The binder covered a largely hydrophobic, helical patch on its target, a bacterial DUF4125 family protein, with polar loops and charged side chains around the rim.

Target: METEKKDKWTLIDAIIEHELKMFQAVNSRPGSGQDCQQRPETFRLMRWMHHSVLSEATLAAYLEDLEAAVVLERNLVMEKYARMENQIQALKDNPLIFRIAEAECAWMKEMREQYPHVIQGDADGFRNYLVSELETYSDDTLARLWGDVQAATVRGLNLPQMRYRNLFKRLGYESLEAVEAEKAGKED

Starting minibinder (93 residues): SRRRIRRLYKEFRQSKDPEVLKRLFQEILEEIDKLNPEFAEFLRDFFGFDEFDFGSIDYDNPFSEGSLQFFILLAALEPLLEFFLVLFPPDDR

Predicted complex (target, then binder):
């Protein structure tokens, strides 16, 4: 039991290590890549939250995608950002991207309605970010992720909600509801 | 405040005037600095604010070196900024 949880978290740590290297390479200038005392903790925590609800099967496949990208000298984070701003053509035409995005966006809409002070970001921006990232996934990773989405749907789970609950628990908050109430009180 | 940062960022995305872009980016960093100086410094360093030429952006040729870098950095900035605003404690006055 504990070994399986450590294995999942070991996969997430490896994924984030690759993603961080790719992220830092986005602005590769002479003299800029040595900001060692700048801790990209916000980036790490954001990616940790995203991955925290995924199955080991999906995480393993995505780690393989990242490792393959390194061998091929591809930067998947750069490709995602380029897609978000329409700087390159679509990376693939897999209908699972649409289906996954539709489910995730529907869940985020429920989140915005239930937790309007926690979730204040733009819906179109979320969708654009998600679709752009999914275009960087292999077909195998997309299939496994679709499986995670379907399993969550059958169980009546909201994956974005689980992500934010994981985040705030890690940050020491009592609950997602407590965070919402606190933010609502401050914005009055 | 979070609302002010979002408004400034929206205005930043809507402008094409190099002097307006420079001013708005500085104002965004100043507002973020009030909340978390370390994150503001990280963003300044990551974006290369002191070295970036906002006049190099060619909106008619988005694949030029200056334009490509600008838009890629905006794509990187937006999700980090939105996530930062989720993290920040309600005492953001």
């Amino acid at each position: 039991m504990e070994t399986e949880k450590k294995d999942k978290w070991t996969l997430i740590d490896a994924i984030i290590e690759h993603e961080l290297k790719m992220f830092q390479a986005v602005n590769s200038r002479p003299g800029s890549g040595q900001d060692c005392q700048q801790r990209p903790e916000t980036f790490r925590l954001m990616r940790w939250m995203h991955h925290s609800v995924l199955s080991e099967a999906t995480l393993a496949a995505y780690l393989e995608d990242l490792e393959a990208a390194v061998v091929l000298e591809r930067n998947l984070v750069m490709e995602k950002y380029a897609r978000m701003e329409n700087q390159i053509q679509a990376l693939k035409d897999n209908p699972l991207i649409f289906r996954i995005a539709e489910a995730e966006c529907a869940w985020m809409k429920e989140m915005r309605e239930q937790y309007p002070h926690v979730i204040q970001g733009d819906a179109d921006g979320f969708r654009n970010y998600l679709v752009s990232e999914l275009e960087t996934y292999s077909d195998d990773t997309l299939a496994r992720l679709w499986g995670d989405v379907q399993a969550a749907t059958v169980r009546g789970l909201n994956l974005p909600q689980m992500r934010y609950r994981n985040l705030f628990k890690r940050l020491g908050y009592e609950s997602l509801e407590a965070v919402e109430a606190e933010k609502a009180g401050k914005e009055d | 405040s979070r609302r002010r940062i979002r408004r400034l960022y929206k205005e930043f995305r809507q402008s094409k005037d190099p002097e307006v872009l420079k001013r708005l980016f500085q104002e965004i960093l100043e507002e973020i600095d009030k909340l978390n100086p370390e994150f503001a410094e990280f963003l300044r360093d990551f974006f290369g604010f002191d070295e970036f030429d906002f006049g190099s952006i060619d909106y008619d040729n988005p694949f030029s070196e200056g334009s490509l870098q600008f838009f890629i950095l905006l794509a990187a900035l937006e999700p980090l900024l939105e996530f930062f605003l989720v993290l920040f404690p309600p005492d953001d006055r």

The binder's fourth helix lay across target Phe23, Met46, Tyr81 and Leu167, with its third helix alongside. All structures and binding outcomes here are computer predictions, not measurements. Each round mutated the baseline, meaning the best design up to that point.

## Round 1: F42N/L87W

What F42N/L87W did, basically, was sharply reduce predicted binding. Binder Phe42, in helix 3, had rested against target Phe23 and Pro40, and Leu87, ending helix 4, against target Leu45 and Leu167. The variant could not be placed reliably. Losing an aromatic contact or crowding in a tryptophan could each be responsible.

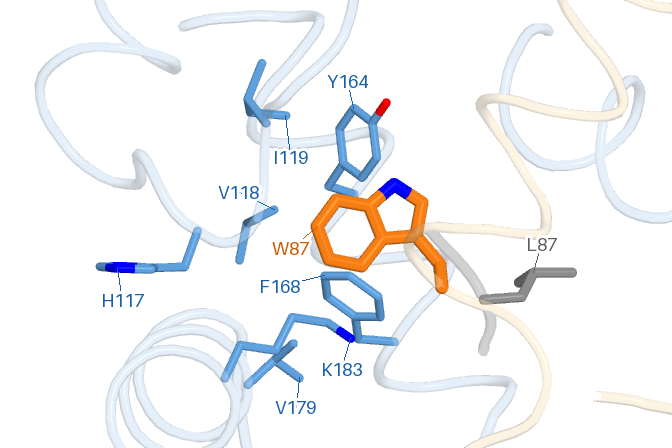
L87W with target Val118, Tyr164, Phe168 and Lys183, showing the old side chain in gray, the new in orange and target residues in blue. Throughout, dashed lines are the polar contacts of just the one model drawn; only those that persist from model to model count as bonds in the text.

## Round 2: P90D

With P90D, the predicted outcome was essentially no change. In the binder's tail, proline had touched target Glu182, Lys183 and Lys186. Aspartate made a backbone hydrogen bond with Lys186 but sat near the target's like-charged Glu187, so gain and penalty may have cancelled.

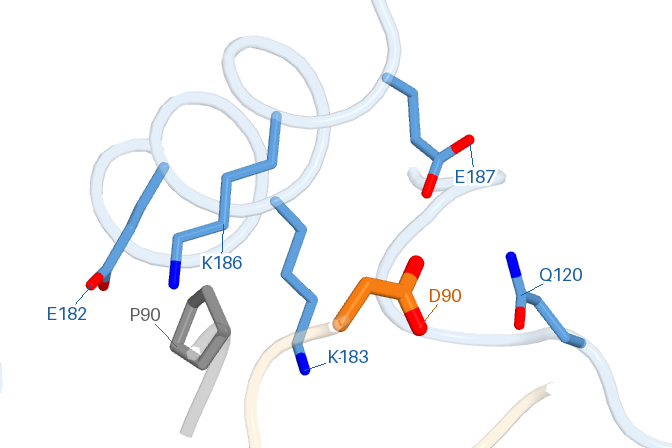
P90D beside target Lys183, Lys186 and Glu187.

## Round 3: F63R

The predicted affinity of F63R came out ahead of the baseline. Phenylalanine, in the binder loop before helix 4, had simply leaned on target Gln87. Arginine kept that contact and added a hydrogen bond to the Gln87 backbone. A hydrogen-bond donor probably suited this polar loop better than a greasy ring. F63R joined the baseline.

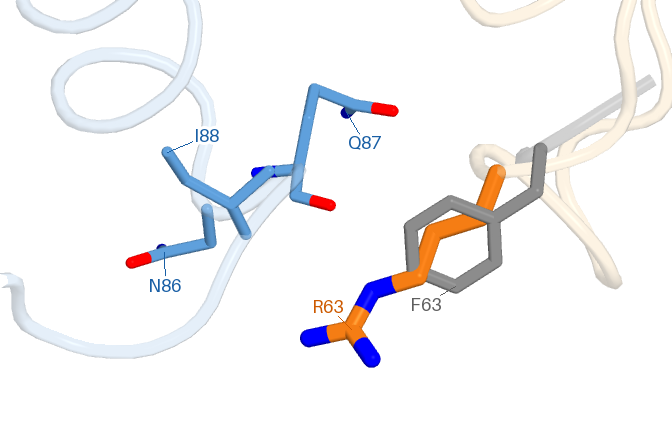
F63R beside target Asn86, Gln87 and Ile88.

## Round 4: L87R/P90H

Introducing L87R/P90H greatly decreased predicted affinity. Binder Leu87's contacts with target Leu45 and Leu167, and Pro90's around target Lys183, gave way to no dependable binding arrangement. A charge among leucines is the likelier problem, since position 90 had tolerated aspartate, but neither mutation was tested alone.

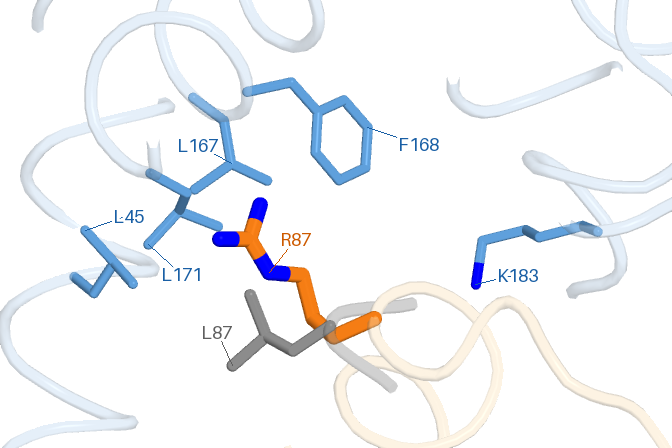
L87R, laid onto the earlier design's pose, with target Leu45, Leu167, Phe168 and Leu171.

## Round 5: A75L

The A75L variant's modelled engagement with the target faded badly. Alanine, in helix 4, had fitted against target Tyr81 and Met84. Leucine touched Met84 and Glu85 instead, and binder Ile72 lost target Ala82, although binder Phe46 gained target Val26. The helix presumably sat too close here to accommodate a larger side chain.

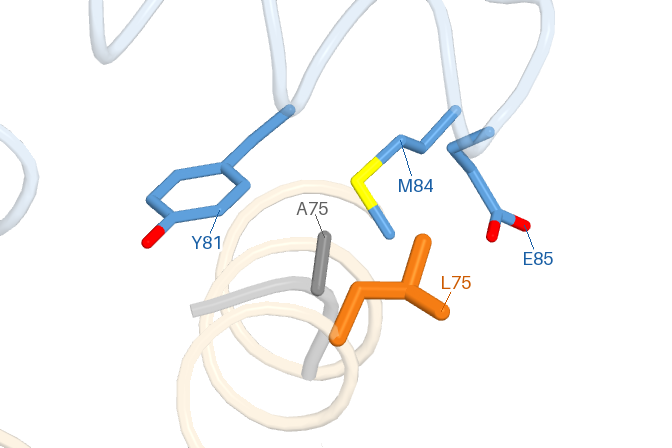
A75L with target Tyr81, Met84 and Glu85.

## Round 6: P90A

P90A basically left predicted binding as it was. The binder's proline had reached target Lys183, Lys186 and Glu187. Alanine kept only Lys186, while binder Pro89 picked up Lys183. As in round 2, the tail seemed able to rearrange at little cost.

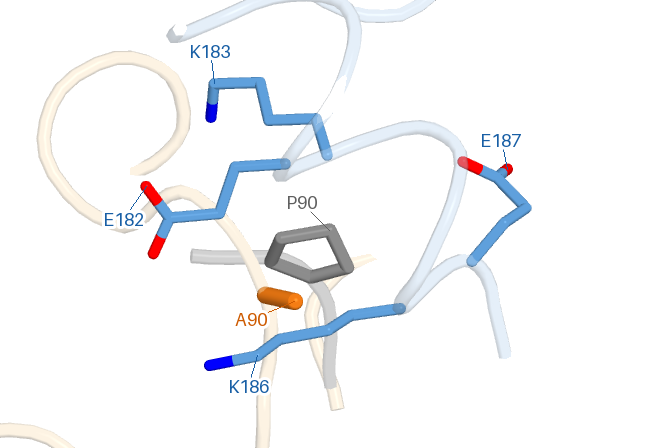
P90A near target Lys183, Lys186 and Glu187.

## Round 7: F47M/Q69Y

For F47M/Q69Y, the computed outcome was no real change. Binder position 47, in helix 3, only grazed target Asn27 and Arg29 with either side chain. In helix 4, Gln69's hydrogen bond to target Asn27 gave way to a tyrosine brushing Val26. Binder Phe46 gained contact with target Val26, so either that compensated or the bond was worth little.

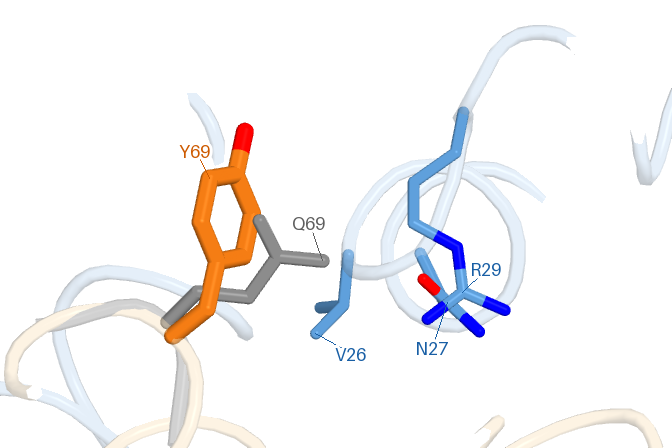
Q69Y with target Val26, Asn27 and Arg29.

## Round 8: L85W

L85W came out behind the baseline in predicted affinity. Leucine, late in helix 4, had hardly reached target Lys183. The tryptophan variant made a backbone hydrogen bond there, and binder Phe46 gained target Val26, but binder Leu80 lost target Thr42 and binder Pro90 lost target Lys186. The large ring found no surface to cover and may have unsettled the helix.

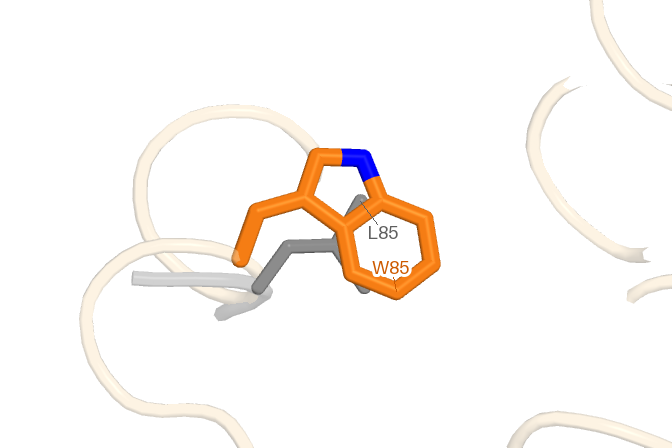
L85W, with no target residue close enough to be drawn.

## Round 9: L87A

Introducing L87A left predicted affinity about the same. Alanine gave up leucine's packing against target Leu45 and Leu167 and merely skimmed Leu167, Leu171 and Tyr173. A backbone hydrogen bond to target Lys183 moved from binder Phe88 to Leu85, and binder Arg2 lost its salt bridge to target Glu187. Leucine was apparently dispensable, so any harm from position 87 in rounds 1 and 4 more likely came from added bulk or charge.

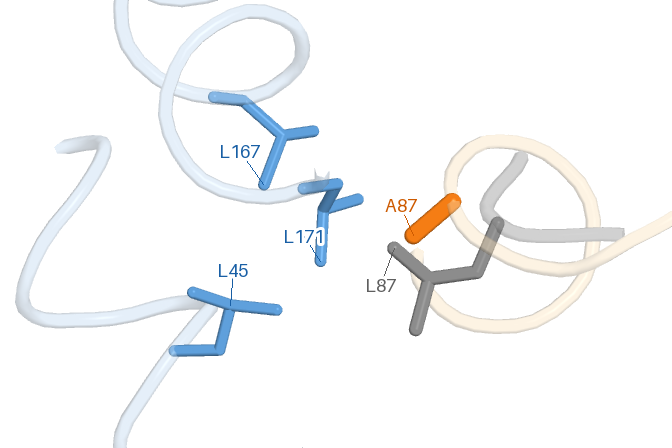
L87A facing target Leu45, Leu167 and Leu171.

## Round 10: L68F/V86P

With L68F/V86P, predicted engagement fell steeply, and the model found no convincing complex. Binder Leu68 had lain against target Gln87, while Val86 had nestled against target Tyr164 and Phe168 and made a backbone hydrogen bond with Lys183. Proline lacks a backbone NH and could have distorted the end of helix 4, though the phenylalanine may also have contributed.

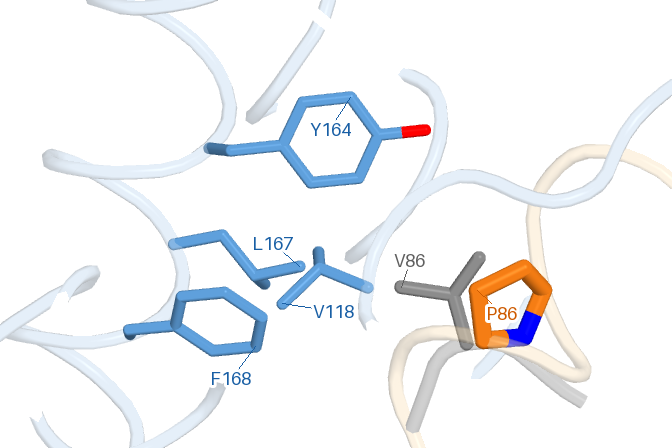
V86P with target Val118, Tyr164, Leu167 and Phe168.

## Round 11: P62R/L68S

What P62R/L68S did was boost predicted binding. Binder loop residue Pro62 had scarcely met target Gln87, whereas arginine formed a salt bridge with target Glu85. In helix 4, serine replaced leucine's nonpolar contact with Gln87 by a hydrogen bond. Binder Arg63 lost its bond to the Gln87 backbone and binder Ile72 left target Tyr81, but in helix 3, Glu38, Asp45 and Phe46 gained contacts with target Arg39, Arg29 and Val26, respectively.

Both mutations plausibly matched the polar rim better, though the credit cannot be divided. Both entered the baseline.

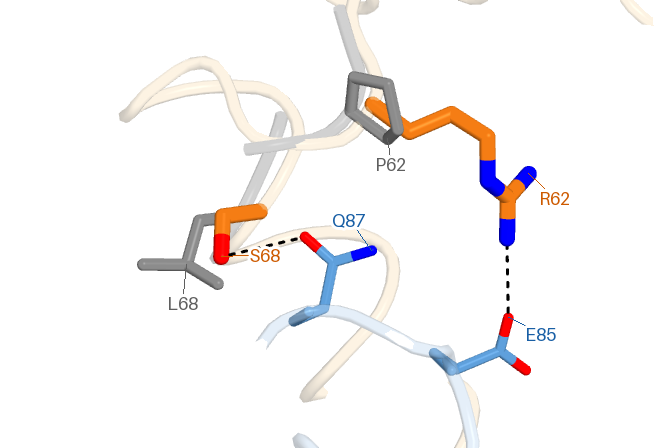
P62R/L68S with target Glu85 and Gln87.

## Round 12: Q69E

The predicted result of Q69E was little change. Binder Gln69 had hydrogen-bonded to target Asn27 and the Val26 backbone. Glutamate instead formed a salt bridge with target Arg29, while binder Asp45 lost its own bonds to that arginine. This looked like swapping Arg29's partner for no net gain.

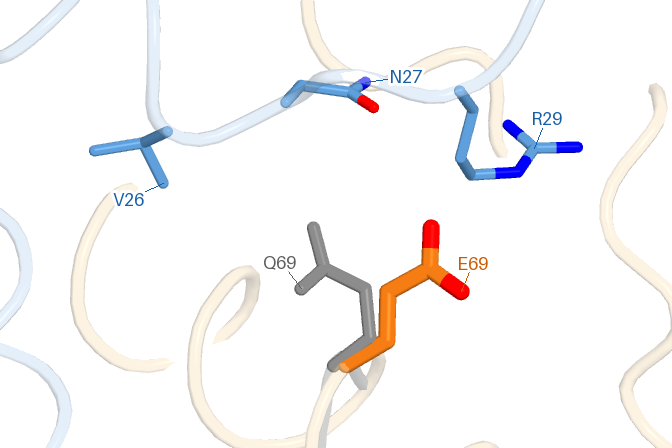
Q69E with target Val26, Asn27 and Arg29.

## Round 13: A76W

The predicted affinity of A76W came out far behind the baseline. Alanine, in helix 4, had sat against target Tyr81, and tryptophan reached Phe23 as well. Binder Ile72 also gained contacts, but the salt bridge from binder Arg13 to target Glu85 and the backbone bond from binder Phe47 to target Asn27 disappeared. Echoing round 5, the bulk probably forced the binder out of its close fit.

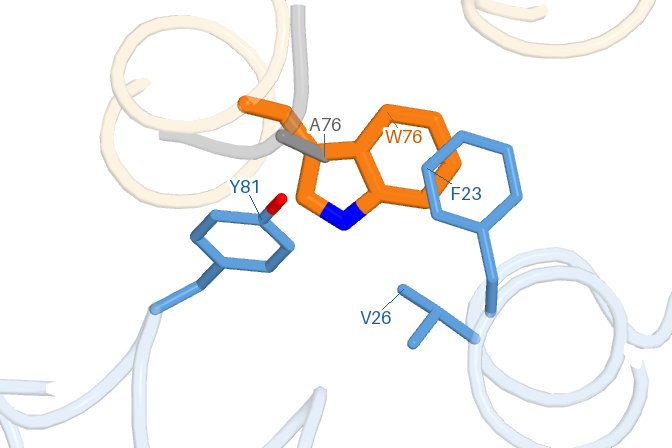
A76W with target Phe23, Val26 and Tyr81.

## Round 14: F71Y

Introducing F71Y left computed affinity essentially unchanged. Either ring at this helix 4 position lay against target Glu85, and the hydroxyl gained no partner on the target. Binder Arg62 added a backbone hydrogen bond with target Gln87, while helix 3 lost contacts with target Arg29 and Arg39. The shared ring was likely what counted.

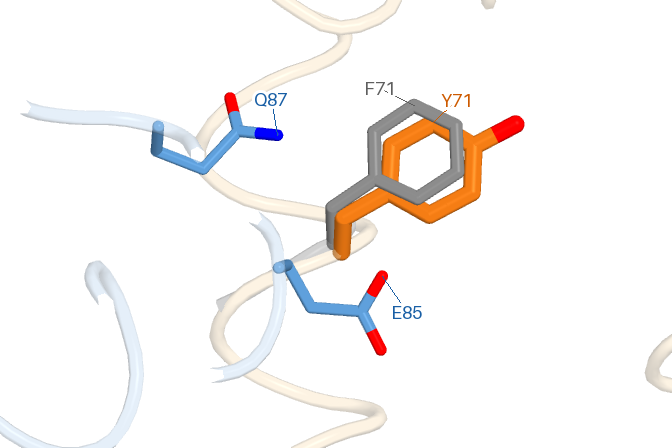
F71Y beside target Glu85 and Gln87.

## Round 15: F42Y/P90A

Modelled engagement remained steady with F42Y/P90A. Binder Tyr42 kept phenylalanine's contact with target Phe23 but not Pro40, and the tail's position 90 shifted from target Lys183 to Lys186. Retaining an aromatic ring against Phe23 may have been enough, and alanine at 90 had already been tolerated alone.

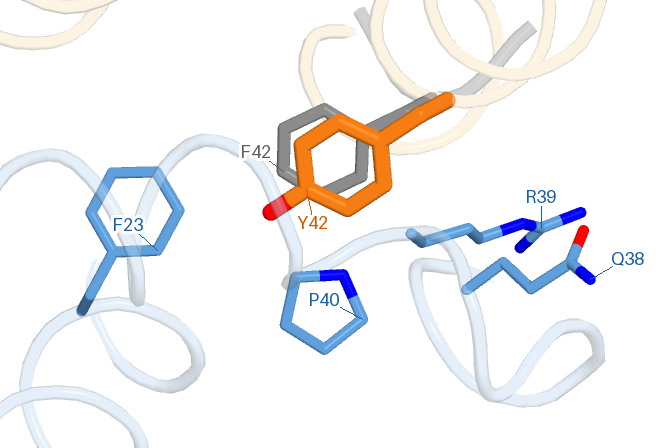
F42Y with target Phe23, Arg39 and Pro40.

## Round 16: E38P/R62M

E38P/R62M reduced predicted binding. Binder Glu38, in helix 3, had formed a salt bridge with target Arg39, but proline made no lasting contact. Met62 exchanged arginine's salt bridge to target Glu85 for a backbone hydrogen bond with Gln87. Binder Arg13 and Asp45 lost their salt bridges too.

The Glu38 bridge had come and gone without consequence in round 15, which points toward the lost charge at 62 or proline straining helix 3. This pair could not separate the two.

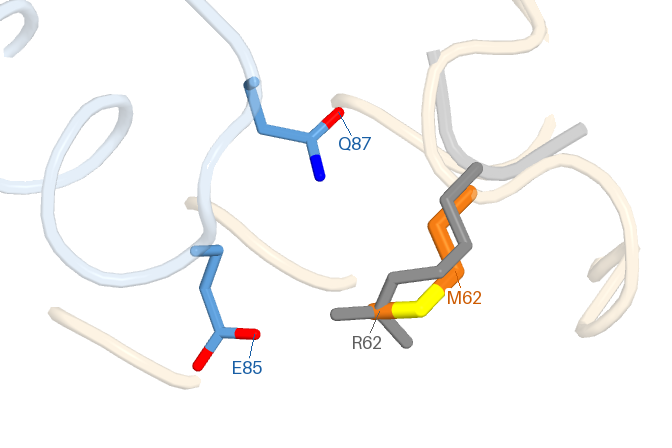
R62M with target Glu85 and Gln87.

## Round 17: R63H

With R63H, the predicted outcome was much the same as the baseline. Binder Arg63 had by now been hydrogen-bonding to the backbone of target Asn86. Histidine bonded to the Gln87 backbone instead, and both lay against Gln87. Set beside the original phenylalanine, this suggested that hydrogen bonding mattered more here than a full positive charge.

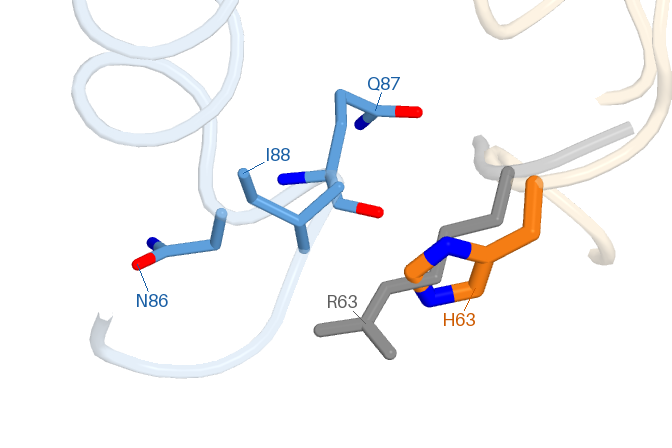
R63H beside target Asn86, Gln87 and Ile88.

## What the target wants

The best design was the round 11 baseline, carrying P62R/F63R/L68S, and it was predicted to bind better than the start.

Final sequence: SRRRIRRLYKEFRQSKDPEVLKRLFQEILEEIDKLNPEFAEFLRDFFGFDEFDFGSIDYDNRRSEGSSQFFILLAALEPLLEFFLVLFPPDDR

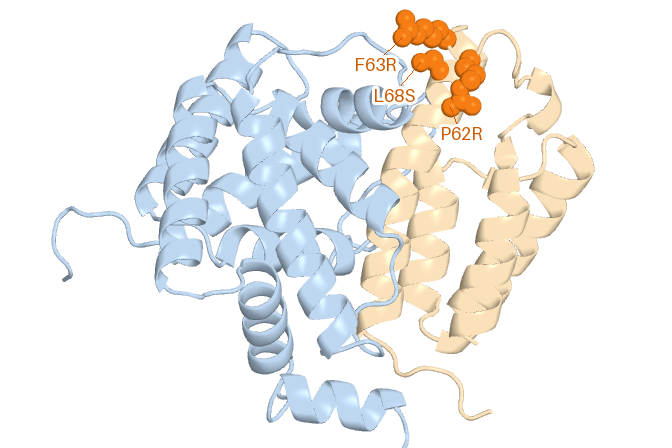
The final complex, with the target in pale blue, the binder in pale orange and side chains that differ from the start as orange spheres.

The predictions favored keeping the hydrophobic center. Binder Leu80 and Phe83, never mutated, covered the target patch around Thr42 and Met46. Binder Phe42 and Phe46 met target Phe23, and binder Val86 met target Tyr164 and Phe168. Binder positions 75 and 76, facing target Tyr81, did best as alanine.

The predicted gains came from polar side chains facing the target's Glu85 to Gln87 stretch: arginine at binder position 62 together with serine at 68, and a hydrogen-bond donor such as arginine or histidine at 63. Binder positions 47, 69 and 90 were forgiving, 42 and 71 accepted tyrosine, and 87 accepted alanine.

The predictions argued against added bulk at binder positions 75, 76 and 85. Less certainly, because these mutations came in pairs, they also disfavored tryptophan or arginine at 87, asparagine at 42, phenylalanine at 68, methionine at 62, and proline at helical positions 38 and 86.